Target, a molybdopterin-binding domain-containing oxidoreductase from Deinococcus: MPSSNSGPFQYLRPGRSMLPAAKPGERVMLTLESPGGRFKLTRAQLLALPTMRYTTEQPQLHRTFTYEGVPLRDLARLGGFAGKDLRVYASNGFMTIIRASDYLNTPMMLAHTAGGKTIPVLEKGPLTIVIPSNATQLPARLYSRYWVWYAVKISPAP

Starting minibinder, 63 residues: RFEERLSVLEELLDEYPGEQVYLYYLDGDIFKSVPIKNKKDARKVLKELSKKYSNFQISPEAK

The predicted pose of the binder on its target:
């Protein structure tokens, strides 16, 4: 699903028009779930989606990483709930709602890569939501709840 | 849900014995954290925080 640059959204890759097929036994990394159905994504499928790359400081670790990931707006579009607020679920029970006005106007992304490799558990991987450091409207001290680590599911909020 | 969260904490303490496991909670919009020393501490701290809070995040972190 190709995406194009617009304003603060500057893509490393536009995404493939077709995702690779999941192999038997391949781990599902993310579920996009709505009343209309579920879209389960492996790592290979996530890597084939529209991709951004930027350097930003992880607010809990106080460490800077160069992340690659899929913009939340592109995940919402793939799941069939573009423009809806998002419920984001972590594997250990955390959930928060990310407002559509935030992820549509700021290039928030679900990161799958840091420093060119998979994100280890100790760095809050394998999937973590990140926000660019120049997003002054979403400062980390007030929006750290948006940095959902161990993310496993995204669904539309009513 | 308490026992499920406690199980996650205990598994992380076993898997990452040289690292610091943290329990994070939302106090309004602000994430706060408590370091967890061992399984006895995990049960005690989670029980106390669960009296006031319901939205927890957990992770081991390098020391």

The site on the target consisted mostly of loops. It included a segment running from Asn92 to Met95, a hydrophobic pair formed by Val121 and Leu122 with Lys124 nearby, and a stretch carrying Ser144, Arg145, Trp149 and Tyr150. The binder met this surface with its three strands and several loops. All structures and effects on binding described here were computed predictions, and none was measured. Each mutant was built on, and compared with, the current lead, initially the starting design.

## Mutant 1: the first strand

Leu26→Ala was predicted to be strongly detrimental to binding. The binder's leucine had rested against the target's Phe94 and Arg145, whereas alanine made no lasting contact. Binder Ile58 also lost its backbone hydrogen bond to target Trp149. A methyl group was probably too short to cover the aromatic ring and the aliphatic stem of the arginine.

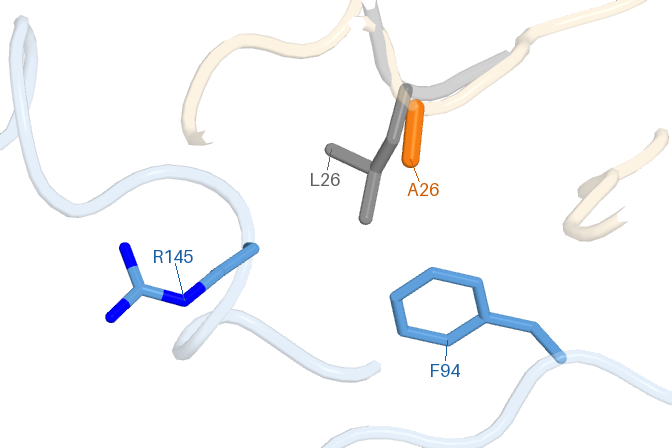
Leu26→Ala beside Phe94 and Arg145, with the old side chain in gray, the new one in orange and target residues in blue. The close-ups each come from a single predicted structure, whose polar contacts are dashed; some don't hold up in repeat predictions, and the text doesn't count them.

## Mutant 2: the loop before the third strand

With Phe56→Trp, predicted affinity fell sharply. Both rings only grazed the target's Asn92, Gly93 and Phe94, so direct contacts explained little. The neighboring binder residue Gln57 exchanged its hydrogen bond to Asn92 for one to Trp149, suggesting that the larger indole had disturbed the local geometry.

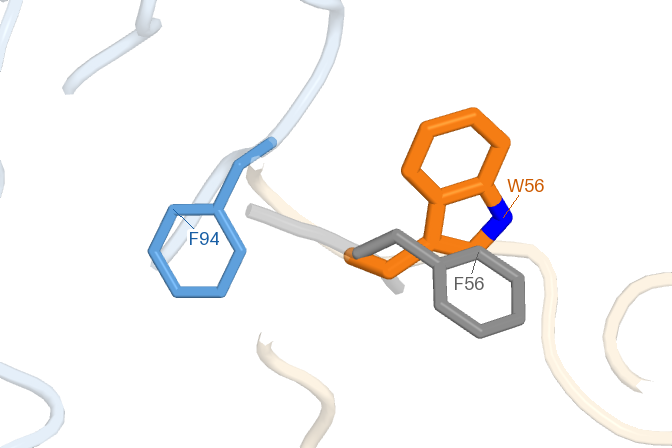
Phe56→Trp near the target's Phe94.

## Mutant 3: the third strand

Gln57→Ile was expected to weaken binding. The binder's glutamine had hydrogen-bonded to the target's Asn92 and the backbone of Trp149 while lying against Phe94 and Trp149. Isoleucine kept the packing and reached Tyr150, but could form neither bond, and the backbone bond from binder Ile58 to Trp149 also disappeared. Added hydrophobic contact apparently did not compensate for the missing amide.

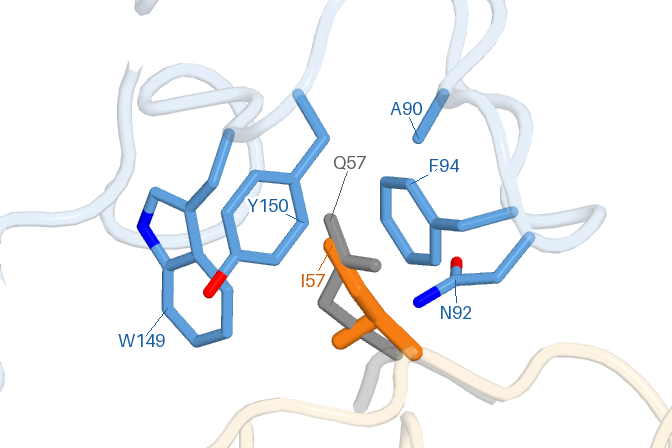
Gln57→Ile among the target's Asn92, Phe94, Trp149 and Tyr150.

## Mutant 4: positions 29, 57 and 58

For the binder carrying Asp29→Phe/Gln57→Asn/Ile58→Val, modelled association was far less favorable than for the current lead. The complex could not be placed reliably, leaving new contacts unknown. Phenylalanine removed the charge that had paired with the target's Arg145, and asparagine shortened the amide's reach toward Asn92 and Trp149. Either could have contributed, as could the smaller side chain at 58.

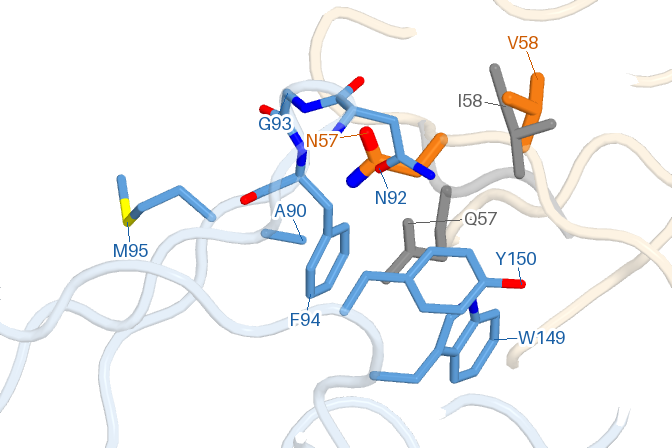
Gln57→Asn and Ile58→Val laid onto the earlier design's pose, near the target's Asn92, Phe94 and Trp149.

## Mutant 5: position 57

In silico, Gln57→Val appeared to be a downgrade. Like isoleucine, valine lay against the target's Phe94, Trp149 and Tyr150 and gave up the glutamine's hydrogen bonds. Binder Ser59 gained a bond to Tyr150, as it had with isoleucine, but this was not enough. The agreement between these branched hydrocarbons suggested that polar bonding mattered here.

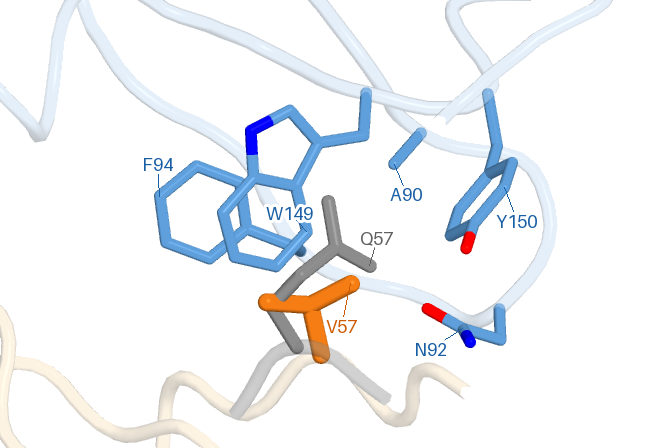
Gln57→Val among the target's Asn92, Phe94, Trp149 and Tyr150.

## Mutant 6: positions 31, 55 and 58

Phe31→Tyr/Asn55→Tyr/Ile58→Leu was predicted to be highly unfavorable, and no dependable binding mode emerged. In the lead, binder Phe31 had sat among the target's Phe94, Ser144, Arg145 and Trp149, while binder Asn55 had hydrogen-bonded to the backbone of target Met95. An added hydroxyl at 31 or a bulky ring at 55 might have crowded these partners, but the substitutions were not tested separately.

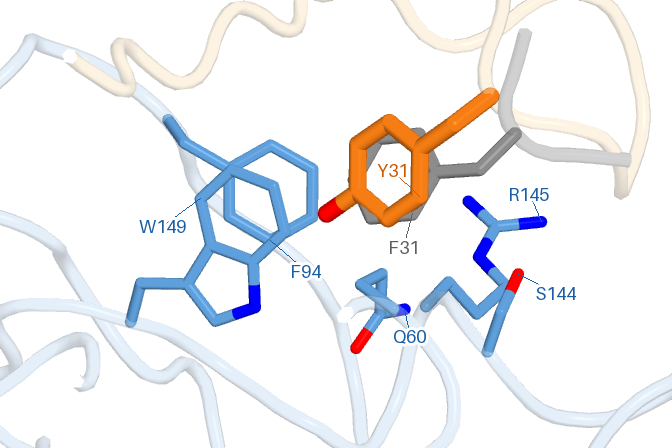
Phe31→Tyr with the target's Phe94, Ser144, Arg145 and Trp149.

## Mutant 7: positions 1, 16 and 26

Computed affinity dropped steeply with Arg1→Ile/Tyr16→Pro/Leu26→Phe, and the binder's position became uncertain. Its Arg1 had been marginal to the interface, but Tyr16 had covered the target's Val121 and Leu122. Proline would have removed that ring and constrained the loop, while phenylalanine may have fitted poorly into the leucine's place against target Phe94 and Arg145.

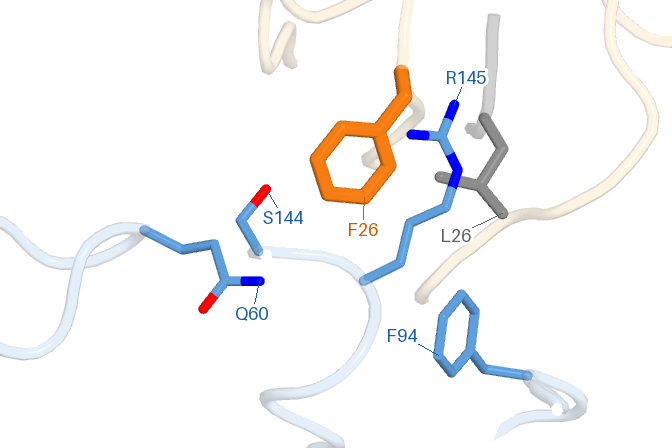
Leu26→Phe with the target's Gln60, Phe94, Ser144 and Arg145.

## Mutant 8: positions 24, 57 and 60

Tyr24→Leu/Gln57→Ile/Pro60→Met was expected to weaken binding greatly, and yielded no trustworthy complex. Isoleucine at 57 had been less damaging alone, so the other substitutions probably added to the loss. They replaced the binder ring that had lain on the target's Gln60 and Trp149, and the rigid proline that had met Val121 and Leu122.

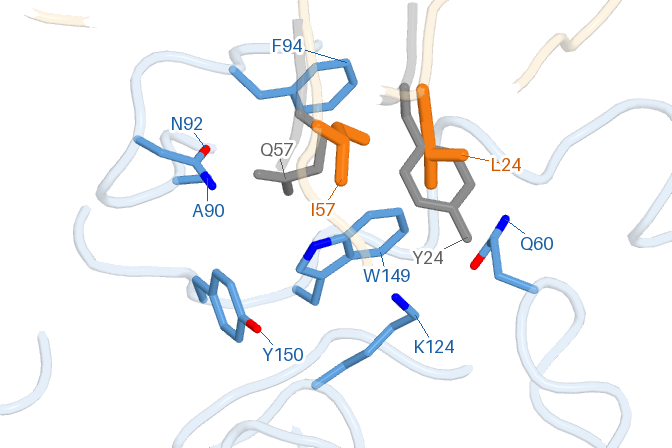
Gln57→Ile and Tyr24→Leu laid onto the earlier design's pose, near the target's Gln60, Asn92, Phe94 and Trp149.

## Mutant 9: positions 1, 19 and 29

With Arg1→Val/Glu19→Lys/Asp29→Ser, predicted association was strongly disfavored relative to the current lead. Binder Lys19 still touched the target's Leu122, as glutamate had, and Val1 lost only a glancing contact with Gly93. Ser29, however, abandoned both the packing and the salt bridge with target Arg145. That lost charge pair was the most plausible cause, although it was not isolated.

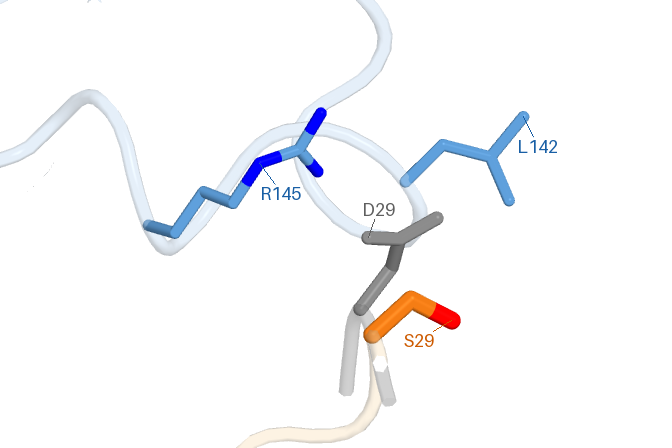
Asp29→Ser near the target's Leu142 and Arg145.

## Mutant 10: the second strand

When modelled, Phe31→Met appeared to be an upgrade, and it became the current lead. The binder's methionine kept the contacts with the target's Phe94, Ser144 and Arg145 and relinquished the one with Trp149. With no new partner at this position, the contacts did not account for the gain. A flexible hydrophobic chain may simply have fitted this space more easily than a rigid ring.

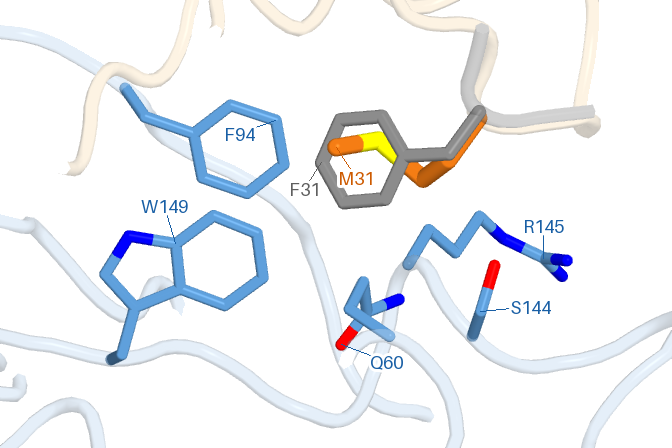
Phe31→Met with the target's Phe94, Ser144, Arg145 and Trp149.

## Mutant 11: positions 16, 19 and 24

On the Met31 background, Tyr16→Ser/Glu19→Asn/Tyr24→Asp was predicted to be severely detrimental, with no well-defined docking arrangement. The binder's Tyr16 and Glu19 had covered the target's Val121–Leu122 patch, and Tyr24 had met Gln60 and Trp149. Short polar side chains would presumably have left these largely nonpolar surfaces exposed.

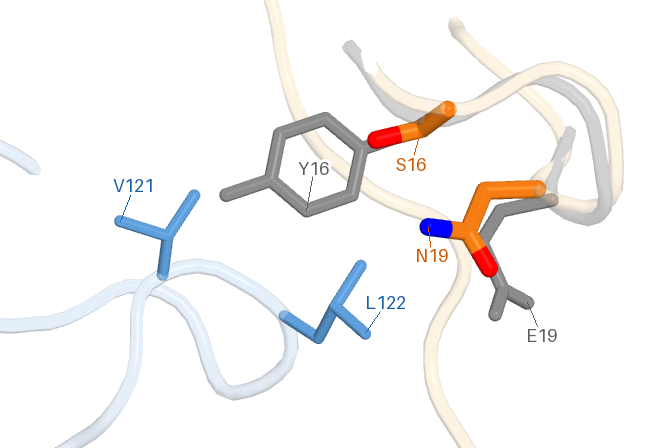
Tyr16→Ser and Glu19→Asn laid onto the earlier design's pose, beside the target's Val121 and Leu122.

## Mutant 12: positions 19, 30 and 56

Predicted affinity was much worse with Glu19→Asp/Ile30→Val/Phe56→Leu, and the model could not settle on a placement. In the lead, binder Glu19 and Ile30 had touched the target's Leu122 and Leu142, respectively, and Phe56 had formed a main-chain hydrogen bond with target Phe94. Each substitution was modest, but all made the side chain smaller, which together may have loosened the interface or the binder's own fold.

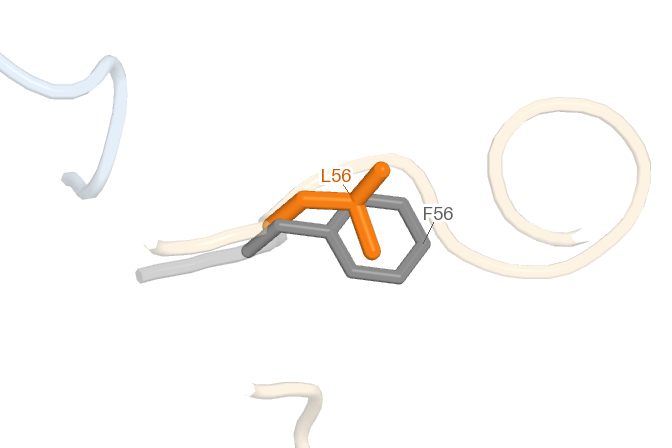
Phe56→Leu, with no target residue close enough to be drawn.

## Mutant 13: the helix and position 56

Glu4→Lys/Arg5→Tyr/Phe56→Tyr was expected to strengthen binding, and this mutant, which retained Met31, became the current lead. Binder Glu4 had made no stable contact, and Arg5 had only brushed the target's Asn92 and Gly93. Now Lys4, Tyr5 and the unchanged Val8 gathered around Asn92, with Tyr5 also covering Gly93, whose lack of a side chain can let a ring approach closely.

The backbone hydrogen bond at binder position 56 moved from target Phe94 to Asn92, and binder Gln57 gained a bond to the backbone of Trp147. Met31 drew away from Phe94 and Arg145. Recruiting the helix probably outweighed that loss, though no substitution could be credited individually from this comparison.

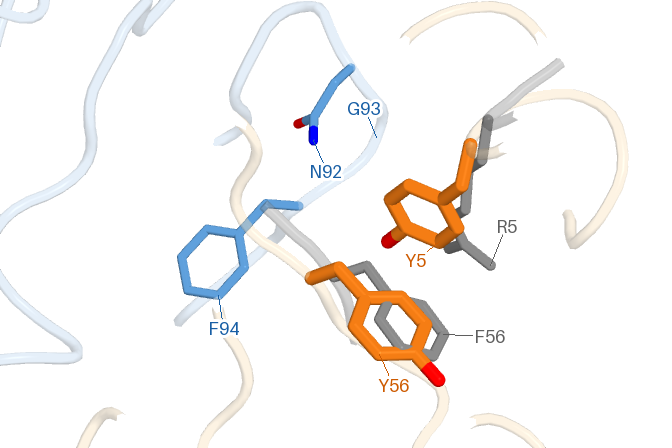
Arg5→Tyr and Phe56→Tyr beside the target's Asn92, Gly93 and Phe94.

## Mutant 14: positions 8, 26 and 31

For Val8→Tyr/Leu26→Val/Met31→Asn, computed association fell far below that of the current lead, and the binding geometry was unresolved. Tyrosine added bulk where binder Val8 had met the target's Asn92, and asparagine replaced the hydrophobic chain beside Ser144. Valine shortened the side chain facing target Phe94 and Arg145, recalling the cost of alanine at 26, but any of these substitutions might have been responsible.

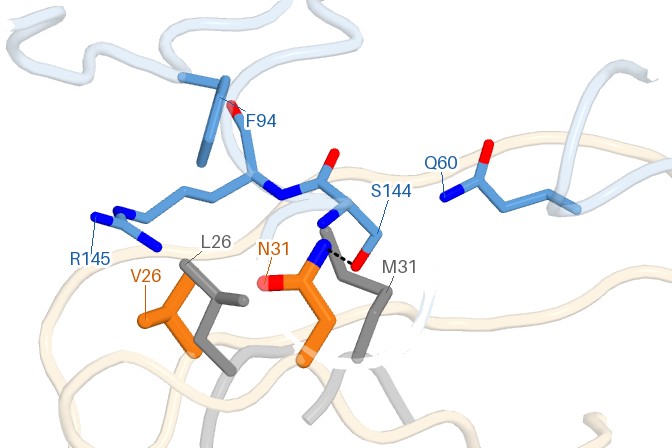
Met31→Asn and Leu26→Val near the target's Phe94, Ser144 and Arg145.

## Mutant 15: position 5

Tyr5→Asp emerged from the calculation as a large downgrade. The binder's tyrosine had lain over the target's Asn92 and Gly93, whereas aspartate scarcely reached Asn92. Binder Lys4 and Val8 also lost hold of Asn92, and Tyr16 left target Val121. Met31 recovered its contacts with Phe94 and Arg145 without rescuing the mutant. The ring thus appeared to anchor the helix, although the new negative charge may also have been unfavorable.

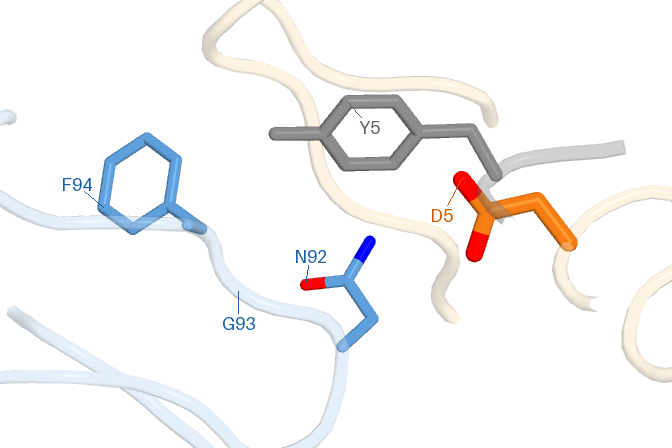
Tyr5→Asp beside the target's Asn92, Gly93 and Phe94.

## Mutant 16: position 60

Pro60→Phe was predicted to be very harmful to binding. Phenylalanine contacted the target's Val121 and Leu122 just as proline had, but the adjacent binder residue Glu61 lost its contact with Leu61 and its salt bridge with Lys124, both on the target. The compact, rigid proline had probably held the end of the strand in position for that pairing.

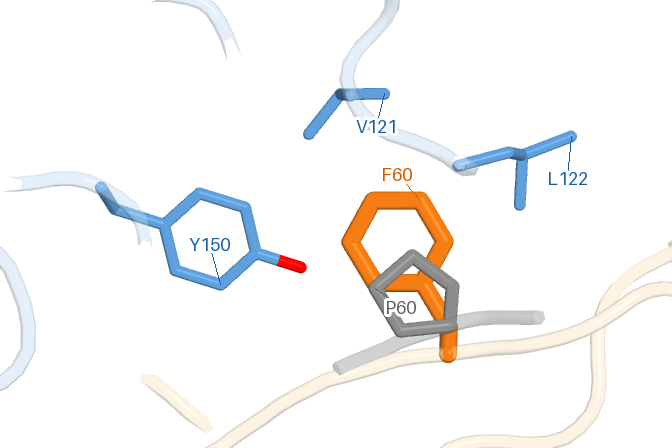
Pro60→Phe with the target's Val121, Leu122 and Tyr150.

## The resulting design and what the target favored

The best design was mutant 13, carrying Glu4→Lys/Arg5→Tyr/Phe31→Met/Phe56→Tyr. It was predicted to bind far better than the starting design, and its interface was modelled with confidence.

Final sequence: RFEKYLSVLEELLDEYPGEQVYLYYLDGDIMKSVPIKNKKDARKVLKELSKKYSNYQISPEAK

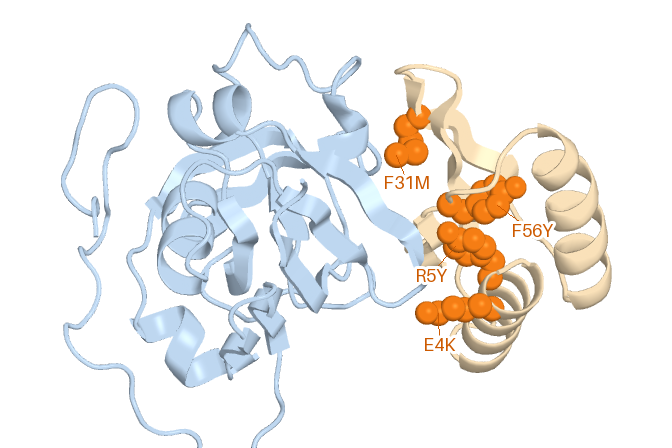
The final complex, with the target in pale blue, the binder in pale orange and the side chains that differ from the start as orange spheres.

Single substitutions gave the firmest guidance. The predictions favored a leucine-sized hydrophobe at binder position 26 against the target's Phe94 and Arg145, and methionine over phenylalanine at 31, beside Ser144. They favored glutamine at 57 for hydrogen bonding to the backbone around Trp149, tyrosine at 5 over Asn92 and Gly93, and proline at 60 against Val121 and Leu122, with Glu61 pairing with target Lys124.

Less directly, they supported an acidic residue at binder position 29 opposite target Arg145, aromatic rings at 16 and 24 over the Val121–Leu122 patch and Trp149, and Lys4 and Tyr56 as companions to Tyr5. They argued against alanine at 26, aspartate at 5, branched hydrocarbons at 57, and the added bulk of tryptophan at 56 or phenylalanine at 60.